Student: An arginine sits among the strands of this site, between a valine and a lysine. The target is a PepSY domain-containing protein: MRKLTLAVLLAAAPLMAFAEGDMIAVDSELGTTEEAVQAKLVEMGYEVRKMDMEGGMIEAYAVKGDQMLEVYVSPETGMVTKVGED

The starting antibody Fv is: VH: QVQLVQSGAEVKKPGSSVKVSCKASGYTFTIYGIHWVRQAPGQGLEWIGWILPLVGFTEYNEKFKGKATITADESTNTAYMELSSLRSEDTAVYYCARDKTDVGLDYWGQGTLVTVSS VL: DIQMTQSPSTLSASVGDRVTITCRSSQSVYFSDDYNFLEWYQQKPGKAPKLLIYKASSLQSGVPARFSGSGSGTEFTLTISSLQPDDFATYYCFQDYKKPYTFGQGTKVEVK

How should I read the mutants?

Tutor: Every structure and binding effect here is computed, not measured. H: and L: mark the antibody's heavy and light chains, and target residues have no prefix. Numbering is sequential along each chain.

Student: Does the H:F57->Y mutant lose affinity for the target?

Tutor: No, it is predicted to gain affinity. The starting design has no reliable pose, whereas this one settles with its CDR-H2 tyrosine against K64. That contact alone doesn't explain why the added hydroxyl helps. This mutant becomes the current lead.

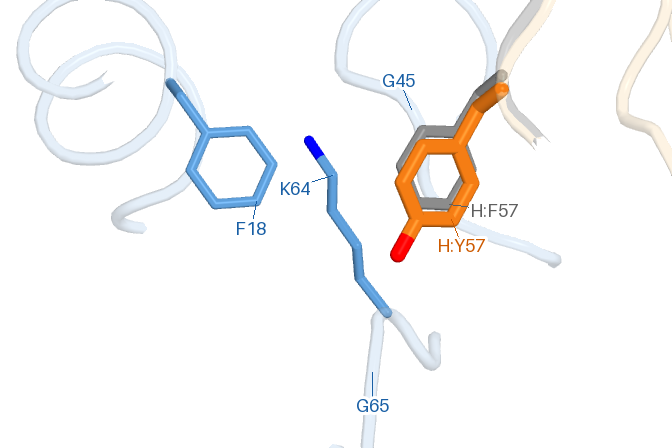
H:F57->Y near G45, K64 and G65, with the old side chain gray, the new one orange and target residues blue. Each close-up shows one of several predicted models, with close polar atoms joined by dashes; some don't hold up in repeat predictions, and the text doesn't count them.

Student: Is L:Y97->M harmful or helpful to the complex?

Tutor: Very harmful, by prediction. The CDR-L3 tyrosine rests against M68 and hydrogen-bonds to D86. Methionine has neither ring nor hydroxyl, which may be why no convincing pose emerges.

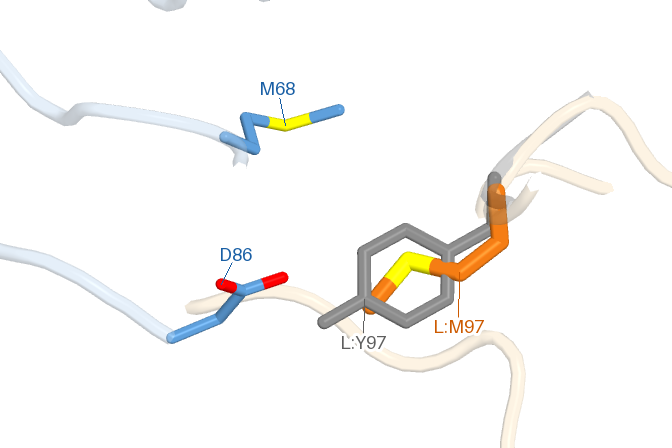
L:Y97->M laid onto the earlier pose, beside M68 and D86.

Student: Is L:K99->Y worth synthesizing if I want tighter binding?

Tutor: No, it is expected to bind far worse. The CDR-L3 lysine forms a salt bridge with E47, and the mutant cannot be placed reliably. In this background, that positive charge seems important.

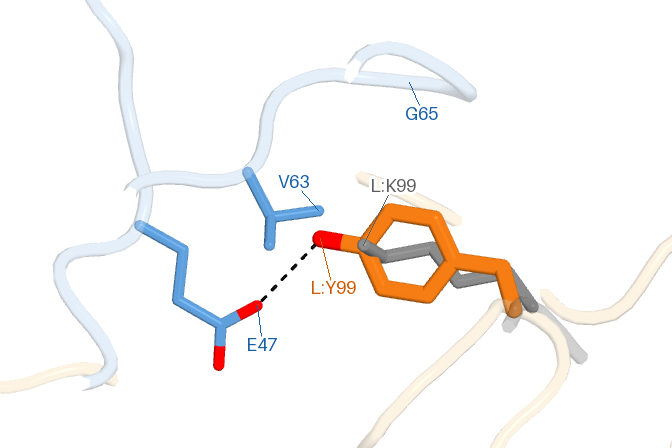
L:K99->Y with E47, V63 and G65.

Student: Verdict on H:D102->Q?

Tutor: Strongly detrimental in the model, with no dependable pose. This CDR-H3 aspartate pairs backbone to backbone with R49, lies against K50 and hydrogen-bonds to the M51 backbone. Neutral glutamine may suit this basic stretch less well.

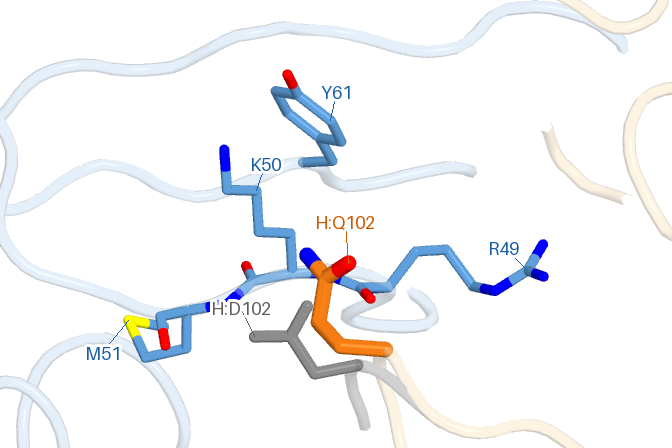
H:D102->Q laid onto the earlier pose, beside R49, K50 and M51.

Student: Would H:D102->E, L:K98->S and L:K99->Y together help or hurt?

Tutor: They are predicted to hurt badly, leaving the pose uncertain. The acid at H:102 survives, but both CDR-L3 lysines go: L:K98, which bridges to D86 and bonds to the D66 backbone, and L:K99, the partner of E47. The blame cannot be divided from this mutant.

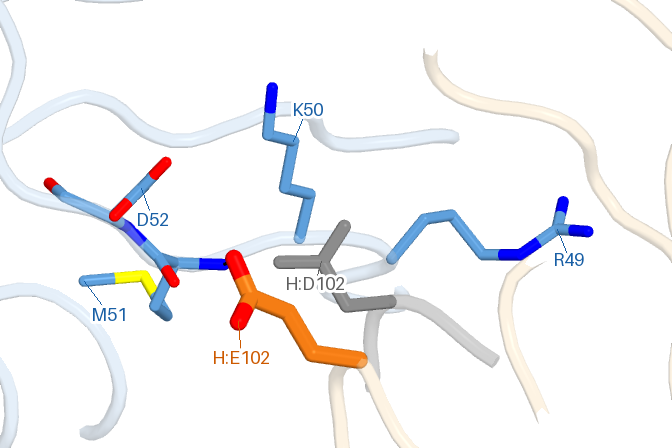
H:D102->E with R49, K50, M51 and D52.

Student: Does combining H:T101->K, L:D33->K and L:Y35->R lose affinity?

Tutor: Yes, predicted affinity falls sharply, and no clear pose remains. H:T101 nestles against V48, R49 and K50, bonding to Q38 and the V48 backbone. L:Y35 bonds to the R49 backbone and touches K50 and Y61, while L:D33 sits near target acids. Long cations may crowd and repel R49 and K50, though no change is isolated.

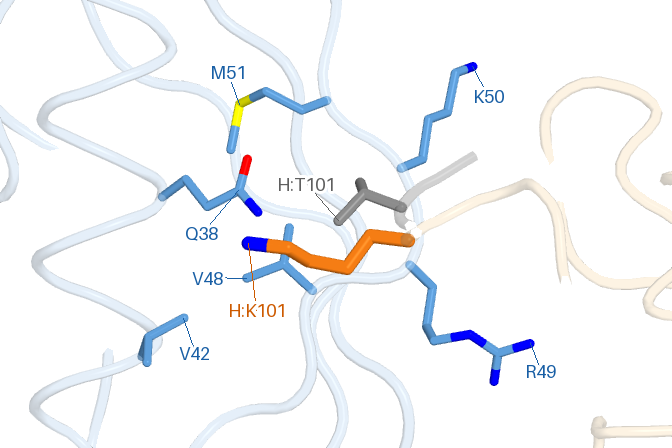
H:T101->K laid onto the earlier pose, near Q38, V48, R49 and K50.

Student: Is L:D33->S harmful or helpful?

Tutor: Harmful, the prediction says, and the placement is unreliable. This CDR-L1 aspartate lies near E54, E59 and E70, so removing its charge might have eased repulsion. The contacts don't explain the loss.

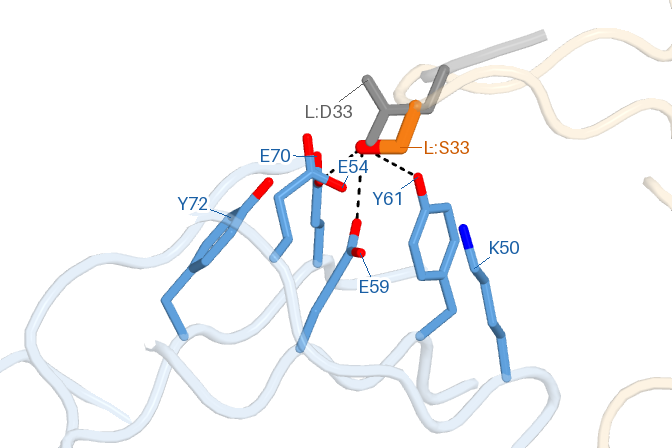
L:D33->S with K50, E54, E59 and E70.

Student: Is L:F37->Y worth making for tighter binding?

Tutor: No, its modelled binding is much worse, without a trustworthy pose. The CDR-L1 phenylalanine sits against R49 and M68, where an extra hydroxyl may find neither room nor a partner.

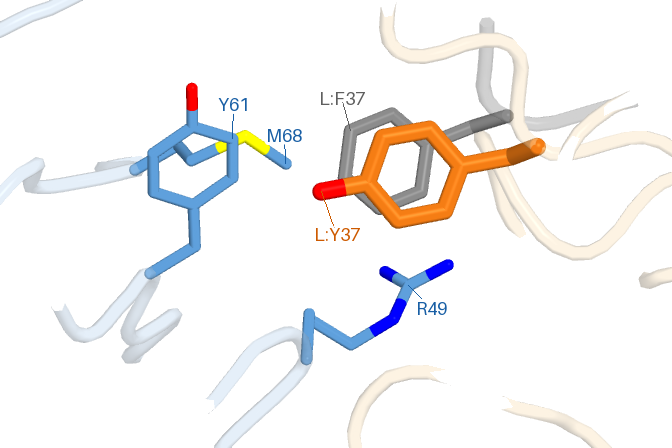
L:F37->Y with R49, Y61 and M68.

Student: Verdict on H:L52->I?

Tutor: Detrimental, as computed. The CDR-H2 leucine touches V42 and G45, where a target helix gives way to a loop. Isoleucine yields no settled pose; perhaps branching next to its backbone fits this spot poorly.

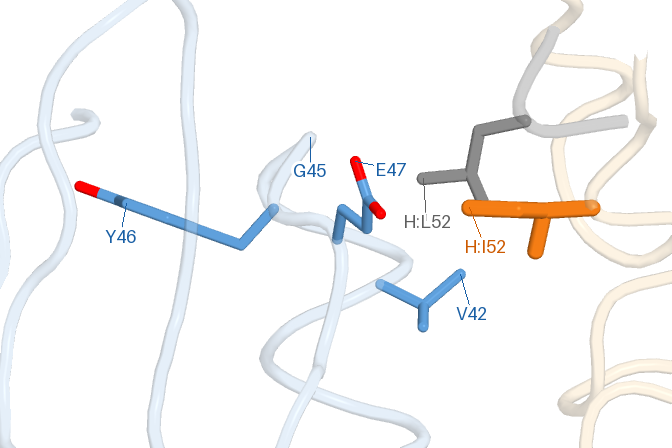
H:L52->I with V42, G45, Y46 and E47.

Student: Would L:D33->K alone help or hurt?

Tutor: It is expected to hurt. Lysine looks like a natural partner for E54, E59 and E70, yet no credible complex forms in the model. Nearby charges alone are a poor guide here.

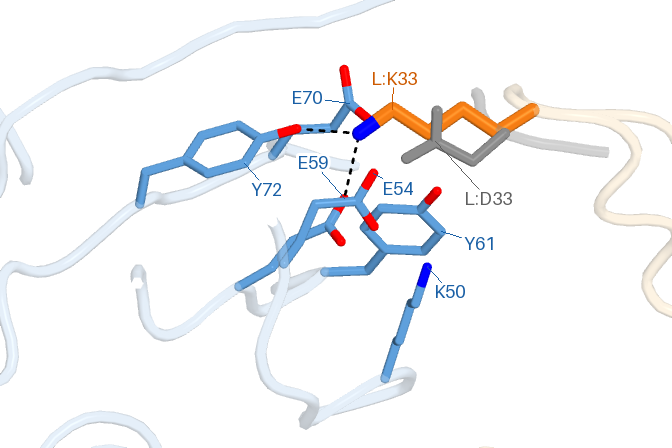
L:D33->K with K50, E54, E59 and E70.

Student: Does a mutant with H:V55->T, L:Y97->K and L:K98->S lose affinity?

Tutor: Yes, the predicted loss is large and the pose unresolved. H:V55 in CDR-H2 leans on E43, while L:Y97 and L:K98 both hold D86. Giving up that hold is a plausible cause, but the changes come together.

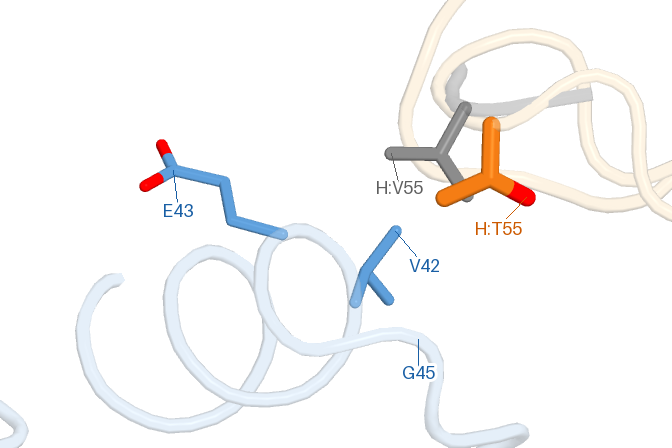
H:V55->T with V42, E43 and G45.

Student: Is H:L52->R harmful or helpful?

Tutor: Severely harmful in the prediction, with no firm placement. Arginine is probably too long for the space that leucine occupies against V42 and G45.

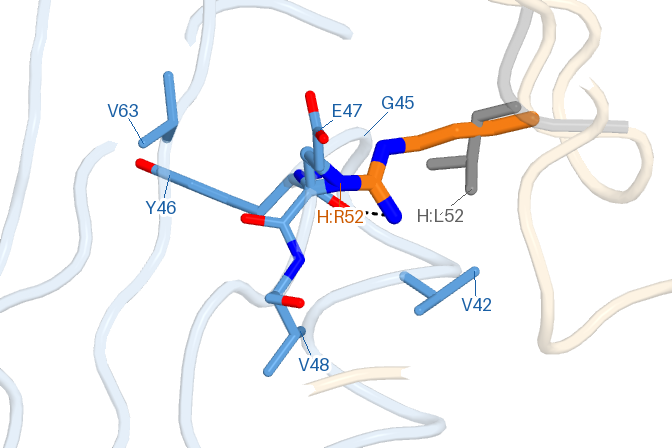
H:L52->R with V42, G45, Y46 and E47.

Student: Is L:D33->E worth synthesizing for tighter binding?

Tutor: No, it is predicted to bind far worse, and its pose is doubtful. The extra methylene may push the negative charge closer to E54, E59 and E70.

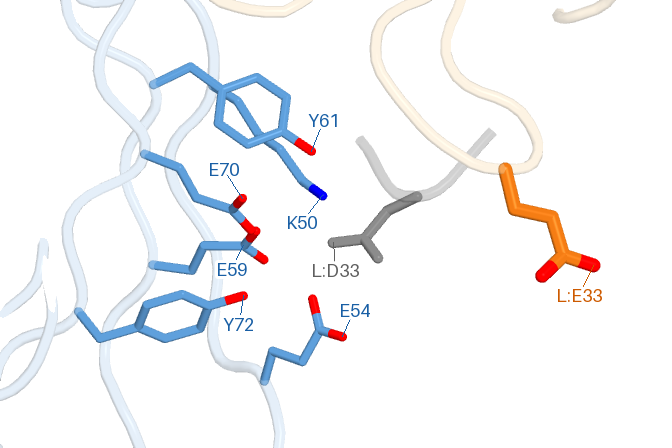
L:D33->E laid onto the earlier pose, near K50, E54, E59 and E70.

Student: Verdict on H:D99->L, H:D102->E and L:K99->Y together?

Tutor: Strongly beneficial by prediction, so all three join H:F57->Y in the current lead. H:D99 in CDR-H3 puts a negative charge near E47, whereas leucine lies against both E47 and R49. H:E102 keeps the R49 backbone pairing and the K50 contact, but loses the M51 bond and approaches the like-charged D52. L:Y99 trades the E47 salt bridge for contact with G65 and D66.

Elsewhere, H:H35 gains a hydrogen bond to E47, H:Y57 bonds to the G65 backbone and H:L52 reaches Y46. H:I31 leaves V42, and L:Y101 loses its bond to E47.

Student: How does that square with the earlier L:K99->Y mutants?

Tutor: One inference is that the lysine is needed to offset charge while H:D99 sits near E47, and becomes dispensable once that aspartate goes. But H:D99->L never appears alone, so the credit belongs to the combination.

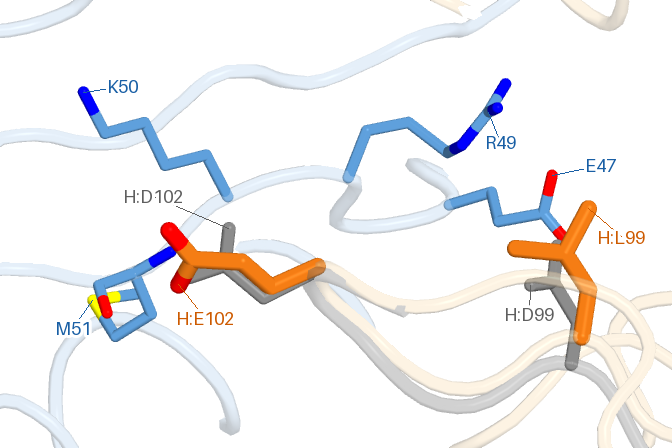
H:D102->E and H:D99->L with E47, R49, K50 and M51.

Student: Would H:L52->N help or hurt the interaction?

Tutor: It helps in the model, and this mutant becomes the current lead. Leucine only rests against V42, G45 and Y46, while asparagine hydrogen-bonds to their backbones and stays against G45. A compact amide seems to suit the backbone groups exposed at the helix end. H:I31 also picks up Q38, and L:Y99 lets go of D66.

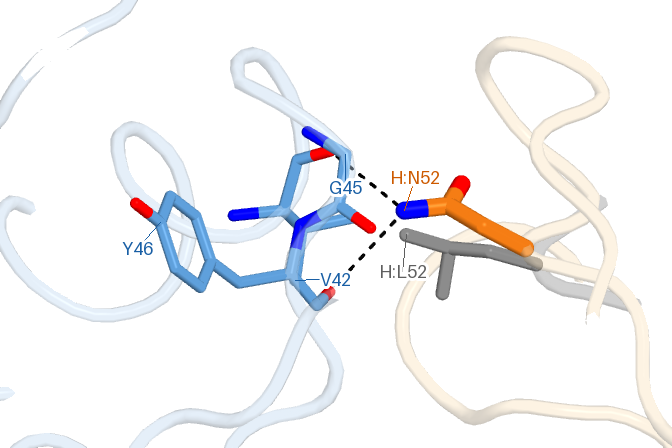
H:L52->N with V42, G45 and Y46.

Student: Does L:D33->N lose affinity?

Tutor: No, predicted affinity is roughly preserved. In the current lead, the aspartate has a salt bridge with K50 as well as its acidic neighbours. Asparagine exchanges both attraction and repulsion for hydrogen bonds to E59, Y61 and E70, apparently an even trade. The change is not kept.

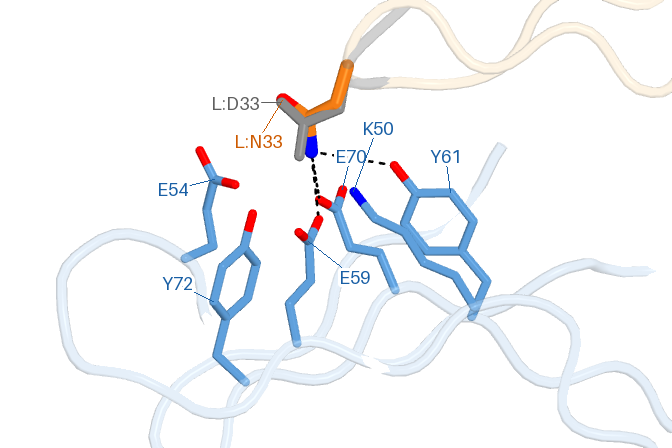
L:D33->N with K50, E59, Y61 and E70.

Student: Which design comes out best overall?

Tutor: The one carrying H:L52->N, H:F57->Y, H:D99->L, H:D102->E and L:K99->Y. It is predicted to bind far better than the start, with a confidently modelled interface. Its sequence is: VH: QVQLVQSGAEVKKPGSSVKVSCKASGYTFTIYGIHWVRQAPGQGLEWIGWINPLVGYTEYNEKFKGKATITADESTNTAYMELSSLRSEDTAVYYCARLKTEVGLDYWGQGTLVTVSS VL: DIQMTQSPSTLSASVGDRVTITCRSSQSVYFSDDYNFLEWYQQKPGKAPKLLIYKASSLQSGVPARFSGSGSGTEFTLTISSLQPDDFATYYCFQDYKYPYTFGQGTKVEVK

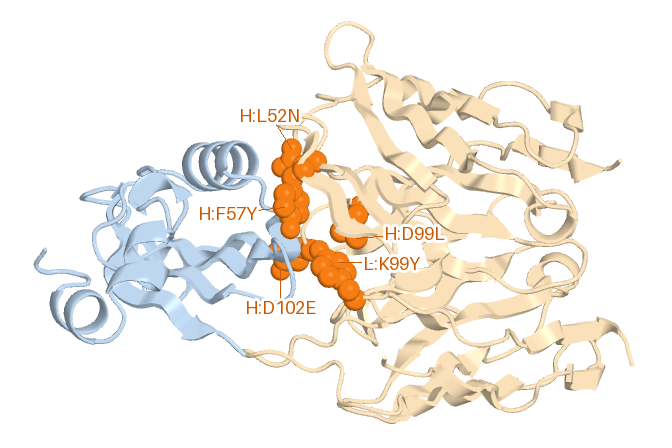
The final complex, with the target pale blue, the binder pale orange and side chains that differ from the start as orange spheres.

Student: So what does this target want from a binder?

Tutor: The predictions favor surrounding that strand arginine, R49. L:D96 supplies a salt bridge, L:Y101 a hydrogen bond, and L:F37 and H:L99 nonpolar surfaces, while L:Y35 and H:E102 bond to its backbone. The small, polar H:T101 fits alongside. Near E47, they favor leucine at H:99 as a package with glutamate at H:102 and tyrosine at L:99.

Around that centre, they favor a short amide at H:52 for the backbone at the helix end, tyrosine at H:57 for K64 and G65, and tyrosine at L:97 with lysine at L:98 for D86. The ring of L:F31 covers Y61 and M68, though no mutant tests it.

They disfavor isoleucine or arginine at H:52, glutamine at H:102, a hydroxyl on L:F37, losing the L:97 tyrosine, and removing L:K99 while H:D99 remains. At L:33, aspartate or the similarly shaped asparagine serves, whereas serine, lysine and glutamate all fare worse in the earlier background.